We started from a nanobody of 123 residues, set against a YdhG-like domain-containing protein from a Flavobacteriaceae bacterium.

The nanobody's sequence was: QVQLVESGGGLVQAGGSLRLSCAASGRTLSNNTMAWFRQAPGKEREFVAAVSDRDETYYADSVKGRFTISRDNAKNTVFLQMNSLKPEDTAVYYCAAPFPDADTLTTDSVAYWGQGTQVTVSS

The target's sequence was: MLTSASFDELLELTEEHLKPILMGLRQLILAQDPQACEVVRLGDRAASYGIGPKRMSEAYVYILPYTNWVNLGFYQGVKFLEHSQLLEGNGKRLRHIKIRTIAQLQDEELKRLLDIAIIERKAALKL

Predicted structure:
Amino acid sequence: MLTSASFDELLELTEEHLKPILMGLRQLILAQDPQACEVVRLGDRAASYGIGPKRMSEAYVYILPYTNWVNLGFYQGVKFLEHSQLLEGNGKRLRHIKIRTIAQLQDEELKRLLDIAIIERKAALKL
Amino acid sequence: QVQLVESGGGLVQAGGSLRLSCAASGRTLSNNTMAWFRQAPGKEREFVAAVSDRDETYYADSVKGRFTISRDNAKNTVFLQMNSLKPEDTAVYYCAAPFPDADTLTTDSVAYWGQGTQVTVSS
């Protein structure tokens, strides 16, 4: 088995004040999908979550600590723009939400978007 | 662990040329933009050039037409060809790996920095 990056390695790269946010987002994602496939990619400084380990086809979200916020990213986020005004970004498909405080994790809109993203990827993979 | 190592800096007379290289290691790549920034004495670090994994290039206005960024994916290396150098190009040049979802290329959007290479342009 090849050695892979761990979530703790991503935490070590994360600013101290953001670690509770990163851990909180991880807990929120795993609560919504206990079967999520978590893949940490230190080259991206991110953890992705998906139906399987493939980023391009199987992942639905990622968490990515910047210096002053953590991005909750949606790989197919452009599809969800009509569902929420929280989504930011100008990529072809990818959109994100900047999480700056622990209080933002209580926003029911995050849970709703996460569910939409999980459902979208399961449907795309005929699951 | 991710490492970025710059080389190719040095002293050059105005009007001359230099080619900077940046080798990336320890990075699991699938889709990454690479960039160069620079910091002149007493100034903030500023964007110079970027190249996407699809070879799309972007330049600061102050270097357009004089600098060319390129990459060699087989060697995981990024280059900055600097022509028609001016004394105001004197700076430490940093290789940068931006976050993959960055909207703009500022110092806040860089995940990993190199240690920098000095470029000095004399008149």

All the structures and binding effects here were computed, and none was measured. Numbering runs sequentially along each chain, with no antibody scheme.

The nanobody sat mainly on its CDR3 loop. Its F99 lay against target R45, L64, P65 and Y66, its P100 against D44 and L64, and its D101 hydrogen-bonded to Y62, Y66 and N71. Further hydrogen bonds ran from the backbone of binder A111 to target R45, from binder Y112 to the backbone of target L42, and from N32 in CDR1 to target D44.

The first candidate, P100F, was built from that starting design, and it was predicted to be the stronger binder. The proline in CDR3 had covered target D44 and L64. Phenylalanine kept both and also reached Y62 and L94, so the larger ring probably buried more of this mostly hydrophobic patch. P100F became the current lead.

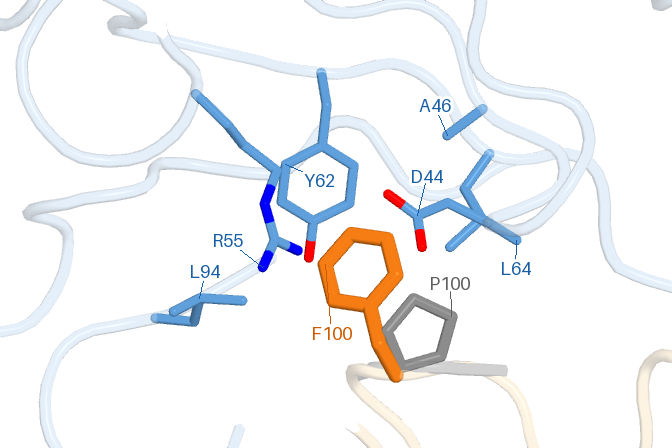
P100F among target D44, Y62, L64 and L94, with the old side chain in gray, the new one in orange and target residues in blue. Dashes in these pictures mark polar contacts in a single prediction; the discussion ignores those that don't recur across predictions.

For the A111S candidate, predicted affinity fell sharply relative to the current lead. The CDR3 alanine had bonded to target R45 through its backbone, and with serine the nanobody could not be placed reliably. Serine has the same backbone, so that contact did not explain the loss. We kept alanine.

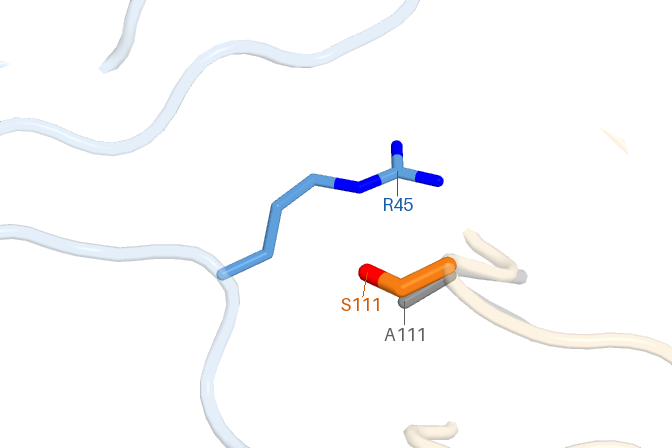
A111S beside target R45, with the variant laid onto the earlier design's pose.

With N31T/D108E, computed binding strength seemed about level with the current lead. Position 31 in CDR1 made no lasting contact as either residue. In CDR3, D108 had grazed target Y66, and the longer glutamate brushed N68 and W69 as well. Binder R27 also gained a hydrogen bond to the backbone of target G43. None of this added up to an advantage, and neither mutation was kept.

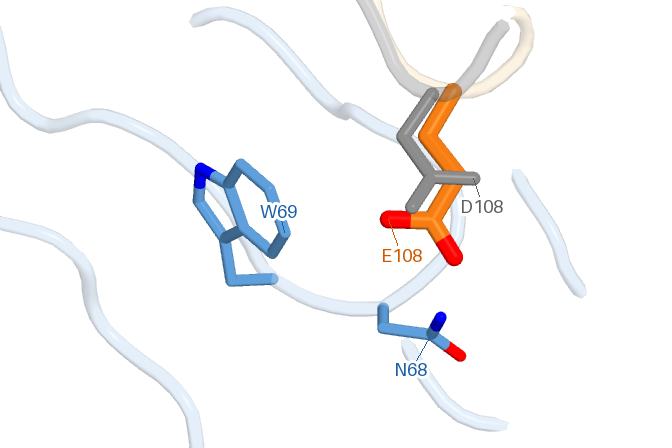
D108E with target N68 and W69.

For this binder, F99L/Y112W was predicted to hinder binding severely. In CDR3, F99 had rested on target R45, L64 and Y66, and Y112 had bonded to the backbone of target L42. The candidate gave no trustworthy pose, so we had no new contacts to read and could not divide the blame between the mutations. The current lead stood.

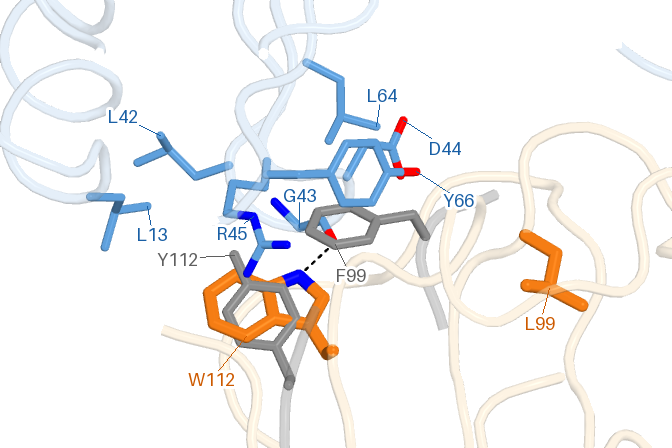
F99L/Y112W with target L13, L42, R45, L64 and Y66.

Candidate T107P/Y112W, modelled against the target, showed a gain in affinity. Position 107 in CDR3 had no stable contact before or after. At 112, tryptophan traded the bond to the backbone of target L42 for one to the backbone of G43, and settled against L13 and R45. A broad indole ring suits leucine and the flank of an arginine, which may explain the gain, though the proline could have helped by stiffening the loop. Tryptophan was evidently acceptable here, in different company from before. Both mutations joined P100F in the current lead.

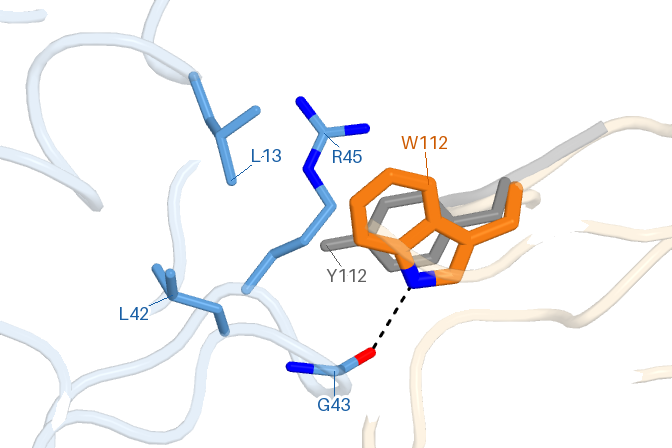
Y112W with target L13, L42, G43 and R45.

We built L29H/A111S from that lead, and it was predicted to be much the weaker binder. L29 in CDR1 had leaned on target G43, and A111 had held its backbone bond to target R45. Afterwards no dependable pose emerged. The result echoed A111S alone, so it told us little about the histidine, and we set the pair aside.

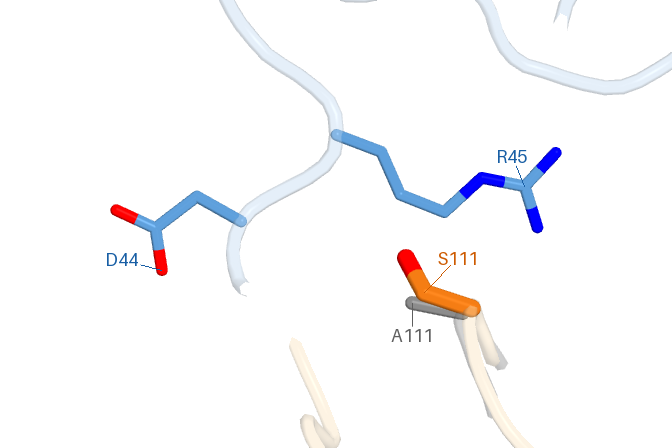
A111S near target D44 and R45, with the variant superimposed on the earlier design's pose.

For F100K/D103E, both in CDR3, expected affinity dropped steeply. Glutamate at 103 did what aspartate had done, lying against target G89 and N90 and bonding to the N90 backbone. Lysine at 100 still met target D44, but gave up Y62, L64 and L94 and brought a positive charge near target R55. Lost hydrophobic contact and repulsion made the lysine the likelier cause, although it was not tested alone. Neither mutation went forward.

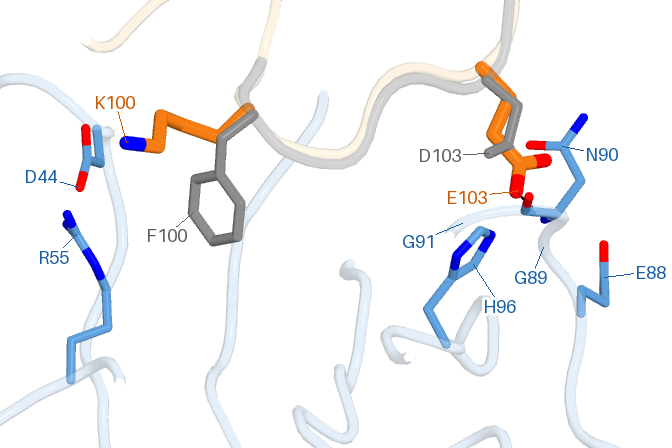
F100K/D103E with target D44, R55, G89 and N90.

Modelled binding for T28S/F99G looked much the same as for the current lead. In CDR1, T28 had only skimmed target G43 and D44, and serine held no regular contact. Glycine at 99 gave up the ring's packing against target R45, L64 and Y66, leaving a faint touch on Y66. Meanwhile binder F100 reached target A46, and binder D103 left target G89 and N90 for a salt bridge with K98, close to the like-charged E88. Those adjustments may have offset the missing ring. The lead did not change.

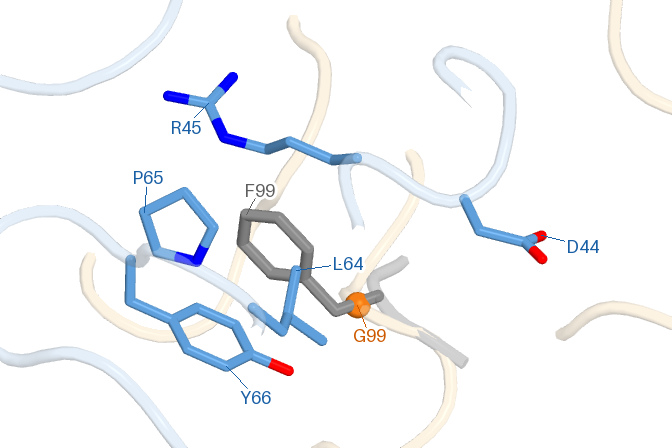
F99G with target R45, L64, P65 and Y66.

The pairing L29H/F99G was predicted to help binding. Glycine again kept just a light contact with target Y66. Where L29 had rested on target G43, histidine lay against D44 and bonded to it through its own backbone. Binder T28 now packed against target G43, with a backbone-to-backbone hydrogen bond, and also bonded to the D44 backbone. In exchange, binder D103 lost its packing on target G89 and N90, and binder W112 came off target L13.

Since F99G had brought no gain alongside T28S, the closer fit of CDR1 was a plausible source of the improvement, perhaps with glycine making room for it. Both mutations entered the current lead.

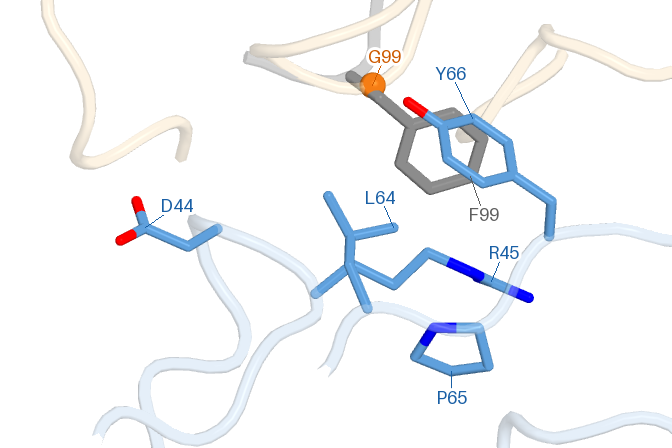
F99G with target D44, R45, L64 and Y66.

Candidate T28S/P98L showed essentially no change in computed affinity. By now T28 had hydrogen bonds with target G43, D44 and R55, and serine retained only a bond to D44. Position 98 in CDR3 made no sustained contact either way, while binder W112 regained target L13 and left G43 and D44. The contacts did not explain why thinning that network cost so little. We stayed with the current lead.

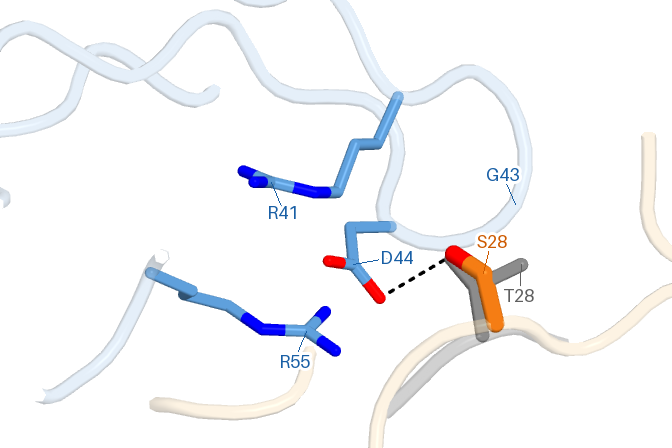
T28S with target R41, G43, D44 and R55.

R54G/A111S was built from the same lead and was predicted to be neither clearly stronger nor weaker. Position 54 in CDR2 had no persistent contact as arginine or glycine. Serine at 111 preserved the backbone bond to target R45, and binder H29 and S109 gained packing on target R55 and Y66, respectively. So serine could fit here, and its earlier cost apparently depended on the surrounding sequence, whether R54G or the mutations adopted since made the difference. The pair was not carried forward.

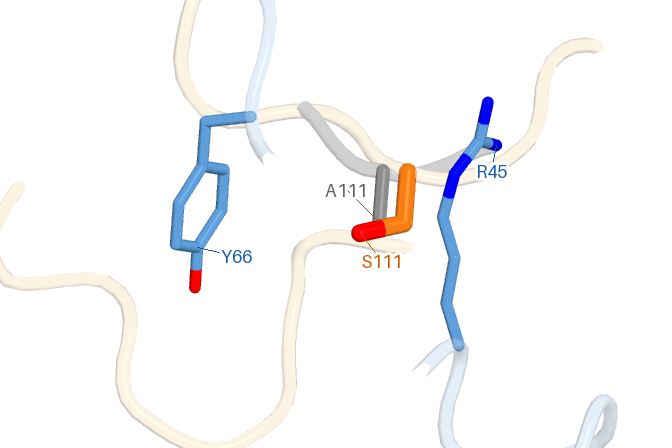
A111S with target R45 and Y66.

For G99W/F100Y, modelled affinity fell far below that of the current lead. Tryptophan at 99 spread over target D44, R45 and Y66, where glycine had hardly touched. Tyrosine at 100 held target Y62 and L94 but lost D44, A46 and L64. Binder T28 also lost its bonds to the target backbone at G43 and D44, and framework residue V2 came away from G43. The added bulk, the new hydroxyl or both may have unseated these neighbors. We kept neither.

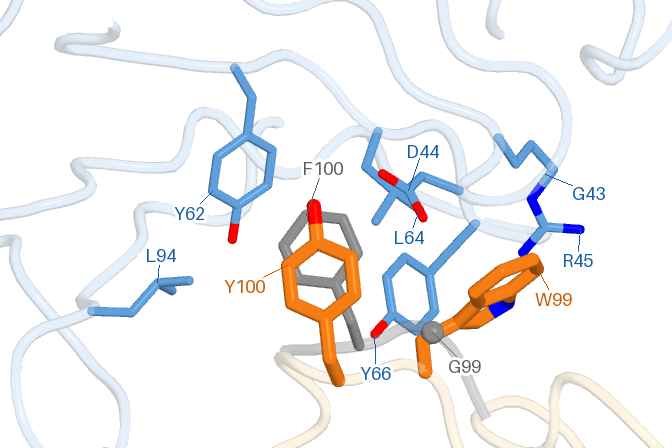
G99W/F100Y with target D44, R45, Y62, Y66 and L94.

Predicted binding strength for V110Y seemed far lower than for the current lead. This CDR3 valine had brushed target Y66, and tyrosine only brushed Y66 and T67. Binder A102 gained packing on target Y66, while binder D108 lost its hydrogen bond to target N68. Such small changes hardly accounted for the drop, though the compact valine may have supported the loop's shape. Valine stayed.

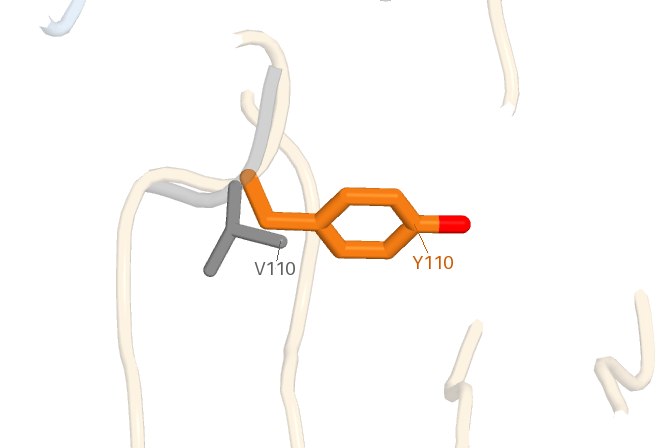
V110Y, with no target residue near enough to be drawn.

In CDR3, D108G/S109P was expected to hinder binding greatly. D108 had bonded to target N68 and rested on W69, with binder S109 lightly touching Y66 and W69. The candidate had no credible placement on the target. Removing the aspartate side chain could have been responsible, as could reshaping the backbone with a flexible glycine beside a rigid proline. The lead remained as it was.

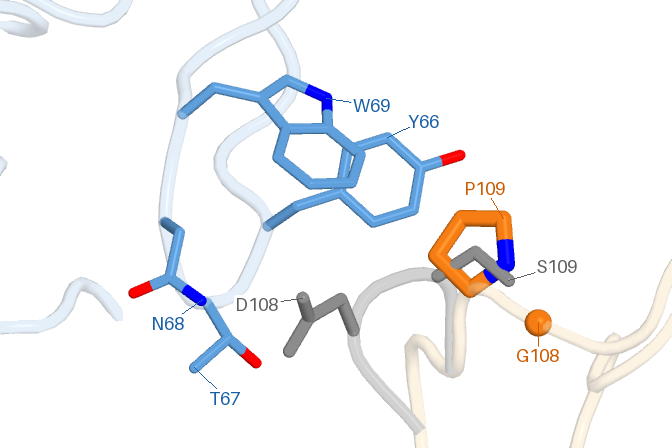
D108G/S109P near target Y66, N68 and W69, with the variant laid onto the earlier design's pose.

Candidate D103Y showed a large loss in computed affinity. The CDR3 aspartate had formed a salt bridge with target K98, despite the nearby negative charge of E88. Tyrosine lay against target N90 and G91 instead, and binder A102 lost its backbone bond to target Y66. The new packing was apparently a poor trade for those polar interactions, and we retained aspartate.

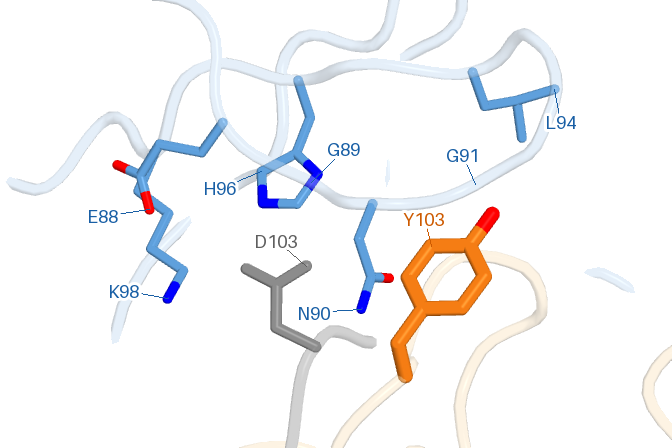
D103Y with target E88, N90, G91 and K98.

A102V, made from the current lead, was predicted to be by far the weaker binder. The backbone of this CDR3 alanine had bonded to target Y66, whereas valine found no stable contact and the nanobody's pose shifted. Binder F100 lost target A46, and binder D103 moved away from target E88. A branched side chain may have been hard to accommodate in this stretch of loop. Alanine stayed.

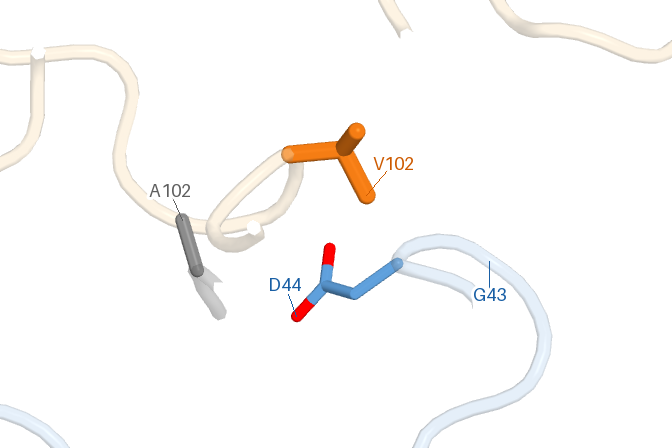
A102V near target D44 and G43, with the old binder laid onto the new pose.

For D101V, predicted affinity fell heavily. This CDR3 aspartate had hydrogen-bonded to target Y62, Y66 and N71 and packed against Y62, and with valine the pose became uncertain. Valine's side chain cannot accept hydrogen bonds from tyrosine hydroxyls or an asparagine amide, so the mutation probably removed a polar anchor. It was not adopted.

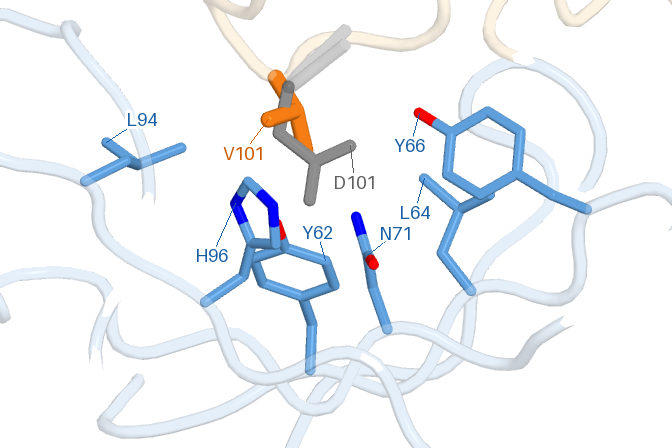
D101V with target Y62, Y66 and N71.

With R27K/D103G, modelled binding strength appeared much lower than for the current lead. Position 27 in CDR1 merely grazed target G43 as either residue. Glycine at 103 gave up the salt bridge to target K98 with nothing in its place, and binder V2 and T28 lost their hold on target G43. Together with D103Y, this suggested that the acidic side chain mattered, though R27K could have contributed. The lead was unchanged.

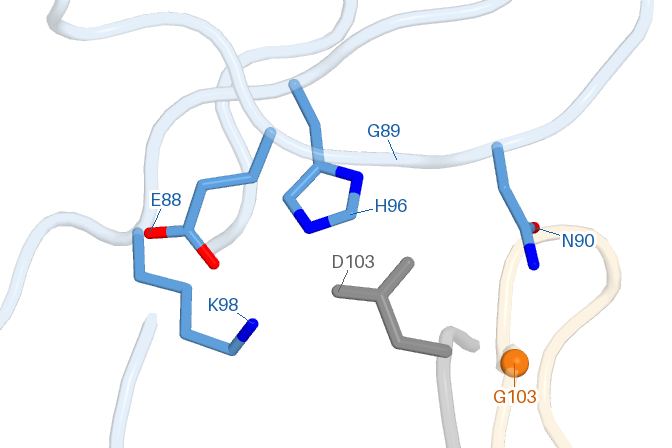
D103G with target E88, N90, H96 and K98.

The best design overall was therefore L29H/F99G/P100F/T107P/Y112W. It was predicted to bind far better than the starting nanobody, with a confidently modelled interface.

Its sequence was: QVQLVESGGGLVQAGGSLRLSCAASGRTHSNNTMAWFRQAPGKEREFVAAVSDRDETYYADSVKGRFTISRDNAKNTVFLQMNSLKPEDTAVYYCAAPGFDADTLTPDSVAWWGQGTQVTVSS

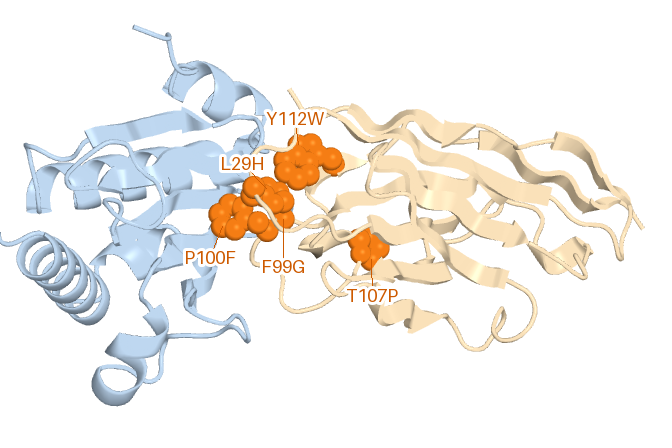
The whole final complex, with the target in pale blue, the binder in pale orange and side chains that differ from the start as orange spheres.

So what did this target want from a binder? The predictions favored a CDR3 that set a hydrophobic ring beside a polar anchor: phenylalanine at 100, over target A46, Y62, L64 and L94, and aspartate at 101, bonding to target Y62, Y66 and N71. They favored a small alanine at binder 102 and an acidic residue at 103, within reach of target K98. Further along the binder, they supported D108 against target N68 and W69, a compact valine at 110, a backbone bond from 111 to target R45, and tryptophan at 112 along target G43 to R45, which arrived together with proline at 107. In CDR1, they favored histidine at 29, paired with glycine at 99 in CDR3, with binder T28 and H29 lying close along target G43 and D44.

The predictions argued against valine at binder 101 or 102 and tyrosine at 103 or 110. Less directly, because the mutations came in pairs, they discouraged a positive charge at 100 near target R55, extra bulk across 99 and 100, glycine at 103, and glycine with proline at 108 and 109. Serine at 111 was a risk that depended on the rest of the sequence.